Interviewer: Which surface of the target does this binder cover?

Designer: An exposed strand edge and the neighbouring loops of tRNA (5-methoxyuridine) 34 synthase, from Gammaproteobacteria. Every verdict on binding comes from a predicted interface, and the structures too are computed, not measured.

Interviewer: The target sequence is: MNNSPALKAFDTVFSMGVLYHRRSPLEHLWQLKDQLVNEGELVLETLVVDGDENTVLVPGDRYAQMRNVYFIPSAPALKKWLEKCGFIDVRIADVCVTTTKSSAVPNGWFTESLADFLDPNDRSKTVEGYPAPQRAVLIARKP

The starting minibinder, 73 residues long, is: MKKFLVTYYIFDENGNMLPPGEVEFEADKSAEQFRKDEEFQKKLKKGIKEYLVKQYGPEEAEKIKAIILGQLR

In silico complex, binder last:
Amino acid sequence: MNNSPALKAFDTVFSMGVLYHRRSPLEHLWQLKDQLVNEGELVLETLVVDGDENTVLVPGDRYAQMRNVYFIPSAPALKKWLEKCGFIDVRIADVCVTTTKSSAVPNGWFTESLADFLDPNDRSKTVEGYPAPQRAVLIARKP
Amino acid sequence: MKKFLVTYYIFDENGNMLPPGEVEFEADKSAEQFRKDEEFQKKLKKGIKEYLVKQYGPEEAEKIKAIILGQLR
């Protein structure tokens, strides 16, 4: 028997650069889980800040000059968020600083570097004074 | 064949967020193989551009900024 709505059920979901723009980030994670088949895999790429499992940054009007940034967790805190949403086998696959080099794309669609919005005198901070972003990849499984 | 979904945010030239974008595809690769695949990133960016042209027309799509923070590594 084939499930015809299975065109909306994916073996793998990549969520890239979305989480910190959601007013309800746990809802986003829950919706991603609902899009997976059982045993399906989430690859979550997002901005995080340095911190422990209790760290969530709540910026004001601008974070690295971006509007509509609501919550930026640490990678350990994000792992806990995924577990609270019912994901299992959650792991932090990569954490790196935002590269200072833009991609090769010449228009503004893909090349904006958040490194351009760090404090030139203290690159651990954004120009607004918040902790600088890191880019993390977390991988999680739907039971 | 495995089925894949990629989600991403889209911004217009004024910095307003548009609804999240989605790209669906099928492949015989694992998620880990895609994370390390530089040609995948190029194809994804091309697919996103084509989606924006379809949704907004070519002239308006050139005014739209999309944040793709994924360097799949």

How do they meet?

Designer: The binder's first strand forms backbone hydrogen bonds with target D11, T12, F14 and M16. Its first helix rests against target M16 and F110, and a loop reaches target H21.

Interviewer: In the first trial, is the binder expected to keep, gain or lose binding with F4->H?

Designer: Likely to lose a great deal, so the start remains the working design. Binder F4 lies against target T12 and F14, and with histidine the binder cannot be placed reliably. This design may depend on that hydrophobic cover.

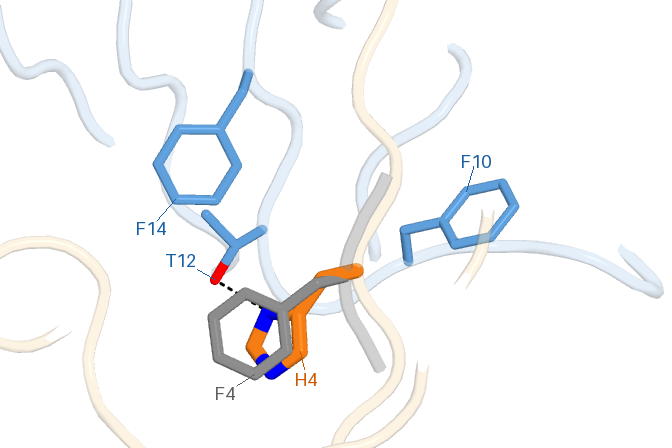
F4->H beside target F10, T12 and F14, with the old side chain gray, the new one orange and target residues blue. Only one of the repeated predictions is pictured each time, with dashes for its possible hydrogen bonds; only those that persist from model to model count as bonds in the text.

Interviewer: Does F34->H make the binder stickier?

Designer: No, far less sticky in the prediction, and it is dropped. Binder F34 only grazes target F14, yet the variant has no dependable docked position. So light a contact doesn't explain the loss.

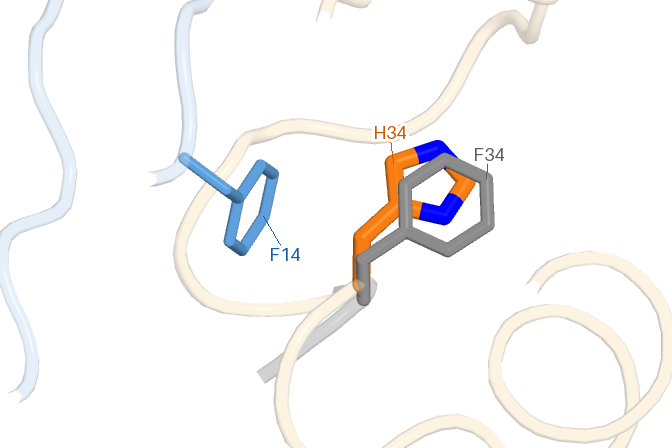
F34->H beside target F14.

Interviewer: Is Y9->A with G70->K bad news for binding?

Designer: No, predicted good news, and both enter the working design. Binder Y9 leans on target V18, H21 and R22, whereas alanine skims that area. Binder K70 brushes target S103, T111 and R135. Elsewhere, binder E32 gains a salt bridge to target R91. Removing the bulky ring may let the binder settle better, but neither edit is tested alone.

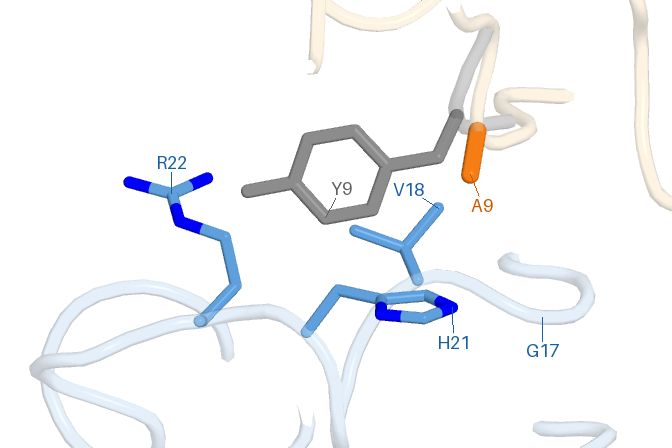
Y9->A among target G17, V18, H21 and R22.

Interviewer: Should F40->N with L52->G keep, gain or lose binding?

Designer: A large loss is expected, so neither stays. Both sit in the binder's first helix. F40 covers target F14, which asparagine fails to do, while position 52 has no lasting target contact either way. Lost hydrophobic contact and a helix loosened by glycine could both contribute.

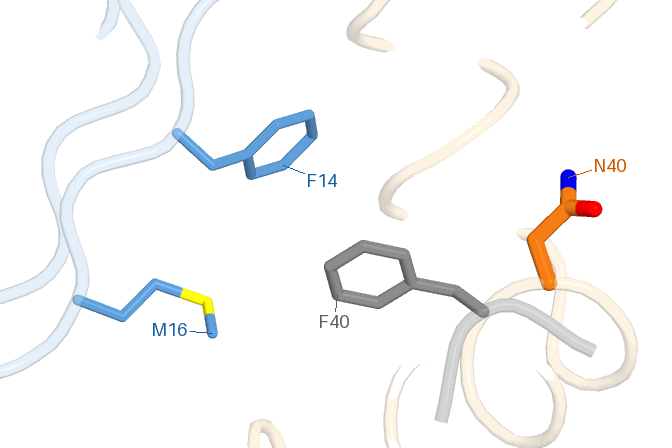
F40->N near target F14 and M16.

Interviewer: Do L5->I, K65->Y and I68->F make it stickier?

Designer: No, less sticky as modelled, and they are set aside. The binder docks differently, and its position 5 loses backbone pairing with target T12 and F14. Binder F68 pairs with target F14 instead, while position 65 moves from target F110 to V18 and H21. The new arrangement seems a poor substitute for the original strand pairing.

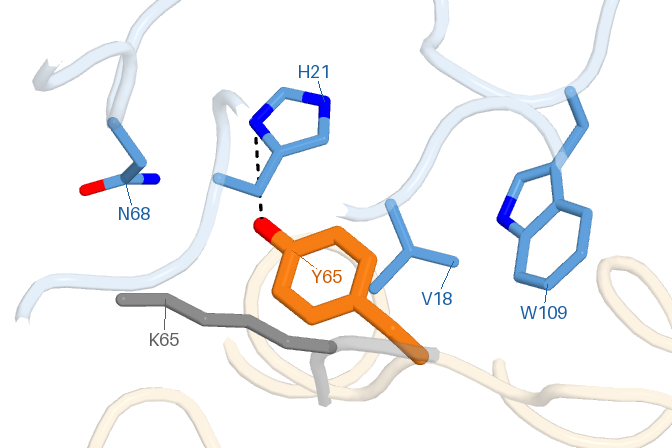
K65->Y with target V18, H21, N68 and W109, the old binder overlaid on the new pose.

Interviewer: Are T7->I and A9->I bad news?

Designer: Neither good nor bad, by prediction, so the working design stands. Binder position 7 keeps its backbone bonds to target F14 and M16 but loses contact with S15. Binder I9 meets target G17 and H21, and binder L5 reaches target Q35. Added contacts need not bring a net gain.

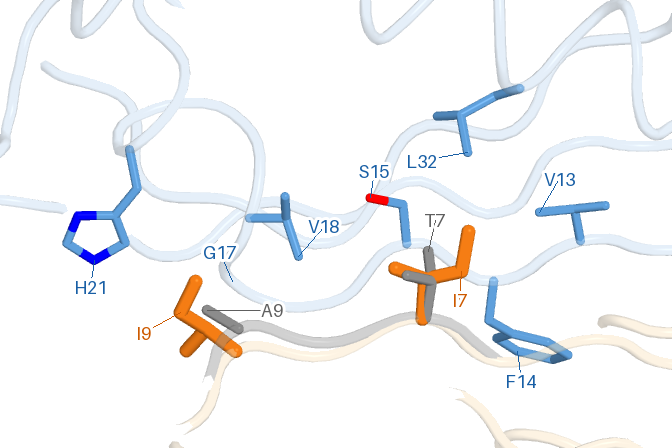
T7->I and A9->I along target V13, F14, S15, G17 and H21.

Interviewer: With E24->L, I48->L, E62->Q and A66->S, is binding kept, gained or lost?

Designer: Likely lost, by a wide margin, and none is kept. Leucine cannot make binder E24's salt bridge to target K8, and binder position 66 loses its backbone bond to target F110. Positions 48 and 62 have only faint contacts to begin with. The whole binder shifts, so blame is hard to assign.

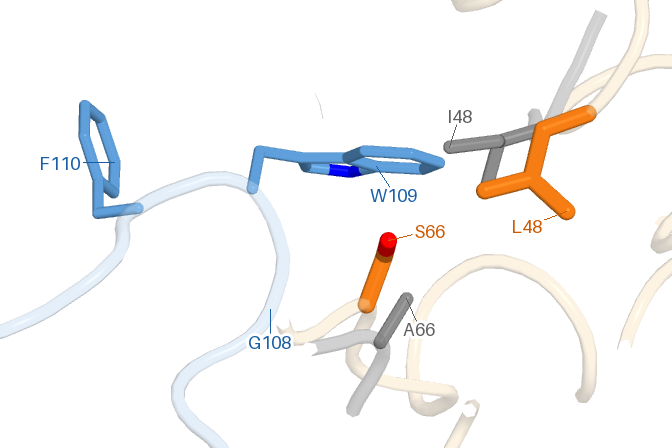
A66->S and I48->L beside target G108, W109 and F110.

Interviewer: Is it stickier with P20->L, I48->W, K65->F and L72->Y?

Designer: No, it is computed to be much less sticky, and all are discarded. Binder L20 gains contact with target V18, but W48 and F65 have no hold on the target, and Y72 only brushes it. The binder shifts and loses its salt bridge to target R91. Perhaps the added bulk doesn't fit the previous seating.

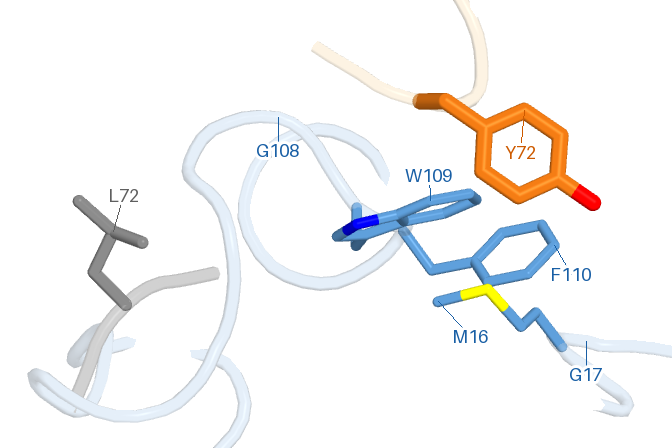
L72->Y with target M16, G17, W109 and F110, the old binder overlaid on the new pose.

Interviewer: Do N16->D, L44->I, I68->V and R73->V spell bad news?

Designer: No, predicted binding is about level, and they aren't adopted. Binder D16 gains a salt bridge to target R67, while removing binder R73 sacrifices one to target D94. Binder I44 and V68 stay near target M16, though I44 only lightly. The gains and losses may cancel.

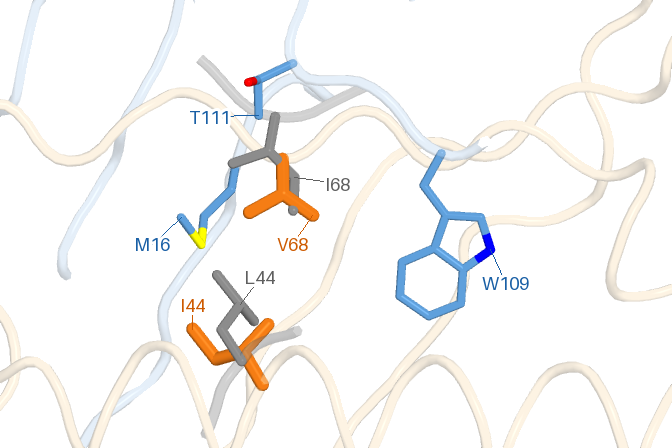
I68->V and L44->I near target M16, W109 and T111.

Interviewer: Would R35->K keep, gain or lose binding?

Designer: Likely lose it, so arginine stays. Binder R35 lies across target F14 and V137, whereas lysine retains only F14, and binder F40 also comes away from that ring. The charge is unchanged, which suggests that arginine's reach and broad, flat tip matter here.

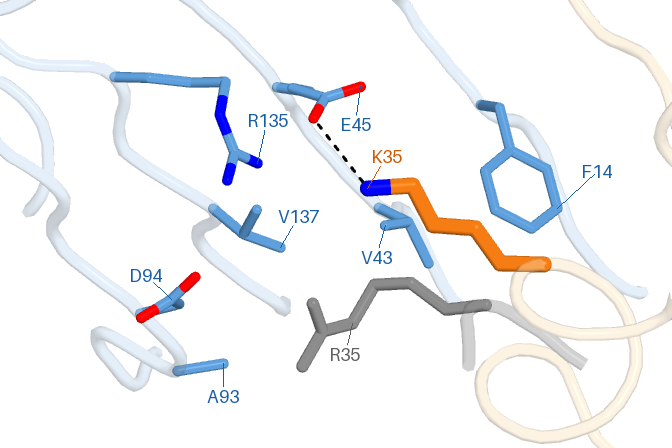
R35->K among target F14, V43, D94, R135 and V137.

Interviewer: Do G15->N and E32->Q add stickiness?

Designer: No, it is modelled as about equally sticky, and the working design is unchanged. Binder position 15 stays at the fringe, by target R67. Position 32 trades its salt bridge with target R91 for contact with target I139, so that bridge appears replaceable.

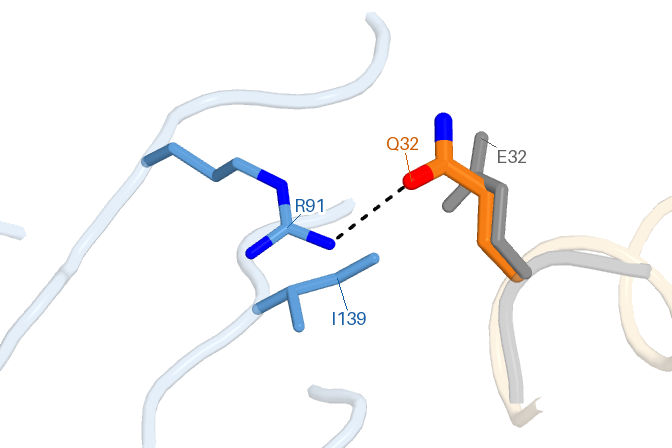
E32->Q beside target R91 and I139.

Interviewer: Is T7->I alone bad news?

Designer: No, good news for predicted binding, and it is carried forward. The backbone bonds to target F14 and M16 persist, contact with target S15 goes, and binder L5 gains target Q35. Isoleucine suits strands and may help seat this one. Since the same edit is neutral alongside A9->I, that larger residue at position 9 seems to cancel the benefit.

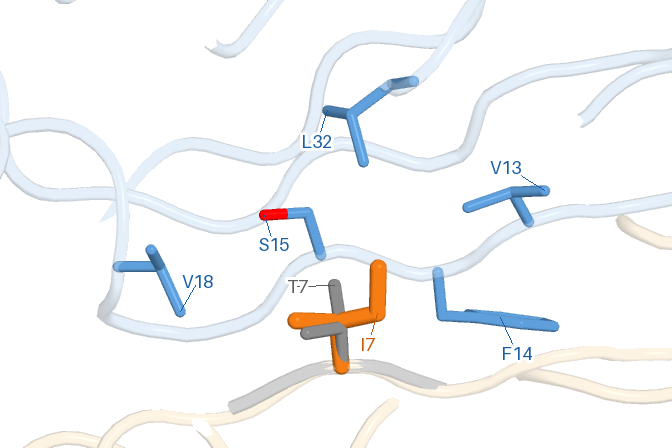
T7->I among target V13, F14, S15, V18 and L32.

Interviewer: Is binding expected to hold, rise or fall with K2->R, Y8->E and K45->R?

Designer: To fall sharply, so they are left behind. Binder position 2 still meets target D11, but position 45 lets go of target P106. Binder E8 puts a charge near the hydrophobic target M16 and V18, which could be costly, although this trial doesn't isolate it.

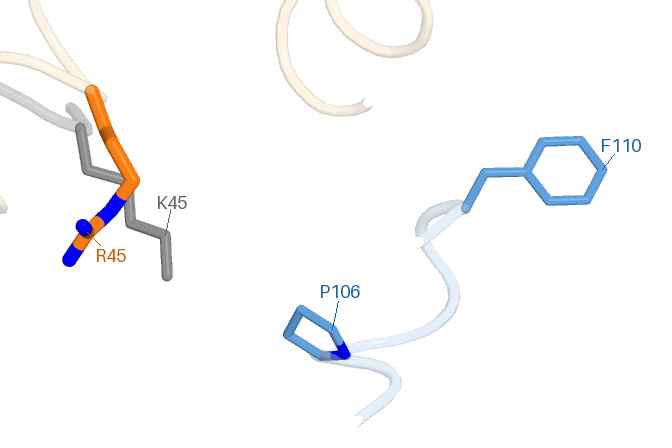
K45->R near target P106 and F110.

Interviewer: Does I68->F by itself make the binder stickier?

Designer: No, far less sticky by prediction, and it is rejected. Binder I68 grazes target M16, whereas phenylalanine lands on target F10, V13 and Q35 in another binding arrangement. Both variants carrying F68 dock differently, suggesting that the ring is hard to accommodate in the original one.

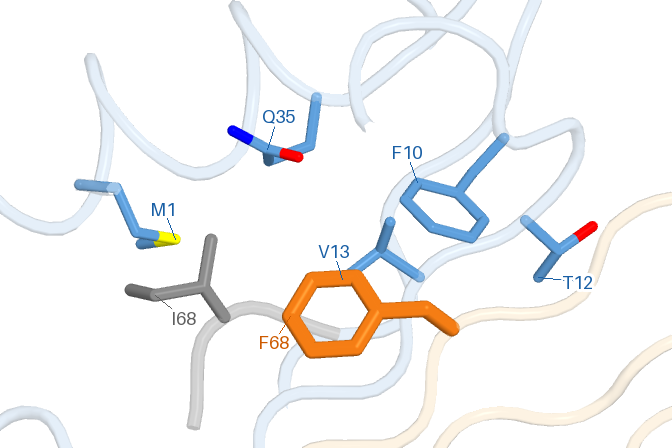
I68->F with target F10, V13 and Q35, the old binder overlaid on the new pose.

Interviewer: Is F4->Y with V6->A bad news?

Designer: Yes, predicted binding weakens, and neither is retained. Binder Y4 keeps the contacts with target T12 and F14, but alanine scarcely reaches target F14 and M16, which binder V6 covers. That thinner hydrophobic contact is a plausible cause, though tyrosine may contribute.

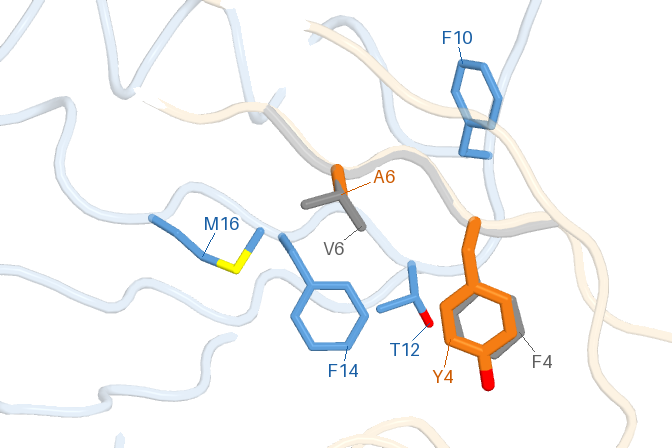
F4->Y and V6->A along target F10, T12, F14 and M16.

Interviewer: What about F4->H, M17->L, D28->N and A31->V together: keep, gain or lose?

Designer: Likely to gain binding, and all join the working design. Binder H4 hydrogen-bonds to target T12. Position 31 moves from target T12 to E41, V43 and I139, where valine offers more hydrophobic surface than alanine. Binder L17 keeps the contact with target H21, and N28 stays off the interface. F4->H alone is very damaging in the starting design, so its effect evidently depends on the surrounding sequence.

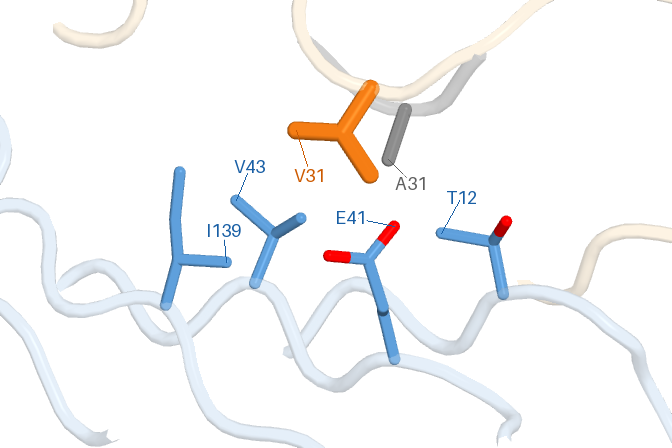
A31->V among target T12, E41, V43 and I139.

Interviewer: Do K29->S, A66->V and I68->T make it stickier?

Designer: Yes, stickier as modelled, and all are carried forward. The binder shifts, its position 66 firms up against target W109, and position 68 moves there from target V105. Binder S29 stays clear of the target, while H4 exchanges its hydrogen bond to target T12 for contact with F14. Small branched side chains may fit well around the tryptophan, but no single edit can take the credit.

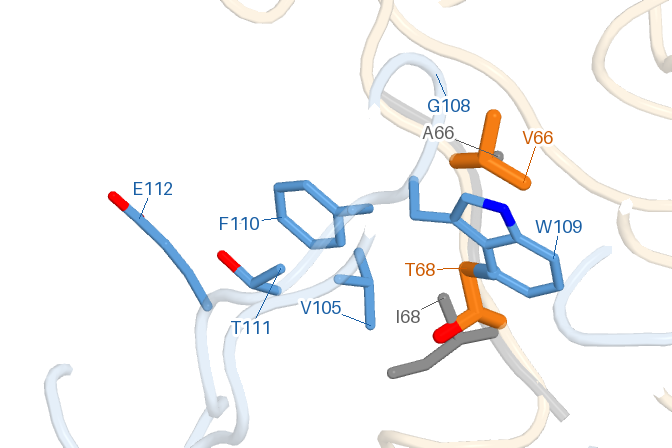
I68->T and A66->V beside target V105, W109, F110 and T111.

Interviewer: Are L5->I and V6->T bad news?

Designer: Yes, very bad news in the prediction, so both are dropped. Binder position 5 loses target Q35, and binder A9 loses a backbone bond to target M16. Binder T6 still meets target F14 and M16, but brings a hydroxyl to a greasy surface. Altered branching and added polarity may each unsettle the strand.

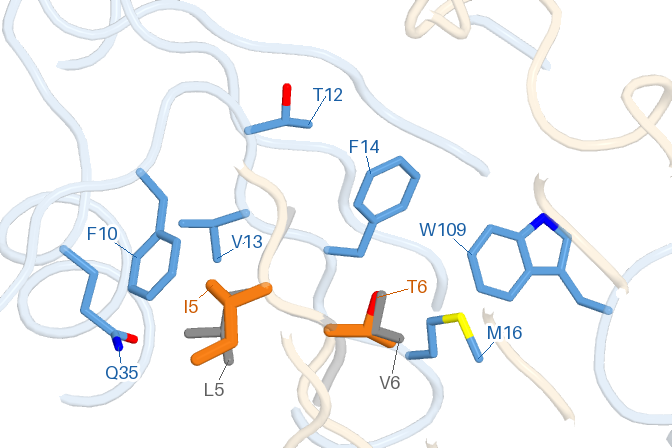
L5->I and V6->T along target F10, V13, F14, M16 and Q35.

Interviewer: Should Q71->Y with L72->H keep, gain or lose binding?

Designer: Likely keep it, with no change to the working design. Binder Q71 hydrogen-bonds to the backbone of target F110 and T111, whereas tyrosine rests against target R135. Binder H72 picks up faint contacts with target C96, V97 and T99. It looks like an even exchange.

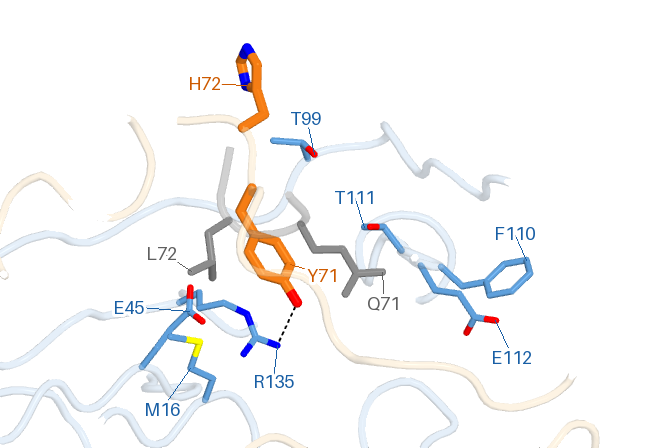
Q71->Y and L72->H near target T99, F110, T111 and R135.

Interviewer: Which design comes out best overall?

Designer: The one carrying F4->H, T7->I, Y9->A, M17->L, D28->N, K29->S, A31->V, A66->V, I68->T and G70->K. Its predicted binding is far better than the start's, and its interface is modelled with confidence.

Its sequence is: MKKHLVIYAIFDENGNLLPPGEVEFEANSSVEQFRKDEEFQKKLKKGIKEYLVKQYGPEEAEKIKVITLKQLR

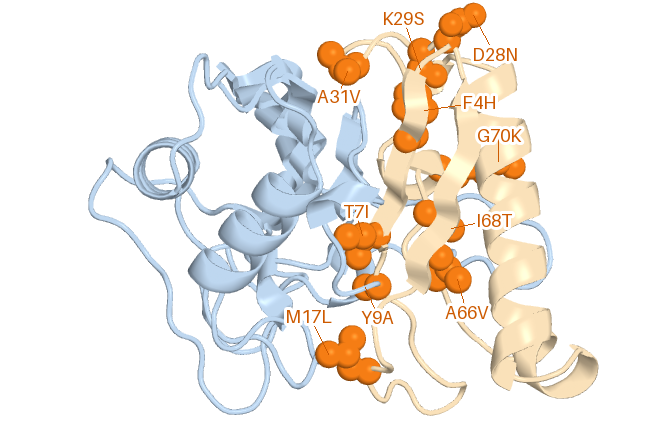
The whole final complex, with the target pale blue, the binder pale orange and side chains that differ from the start as orange spheres.

Interviewer: So what does this target want from a binder?

Designer: The predictions favor a strand paired with the target backbone from D11 to M16. On the binder, that means leucine at 5, valine at 6 and isoleucine at 7, with a small residue at 9. Position 4 accepts histidine only in some settings.

They also favor hydrophobic cover beside that strand, with binder F34 and F40 over target F14, and V31 against target V43 and I139. Target W109 is surrounded by binder L44, I48 and the compact V66 and T68. At the rim, binder E24, E32 and R35 pair with target K8, R91 and D94 respectively. Arginine is preferred to lysine at 35, while the charge at 32 looks negotiable.

They disfavor phenylalanine at binder position 68 and histidine at 34, along with combinations that shrink position 6 or make positions 6 or 40 polar. Above all, avoid changes predicted to pull the first strand off the target's edge.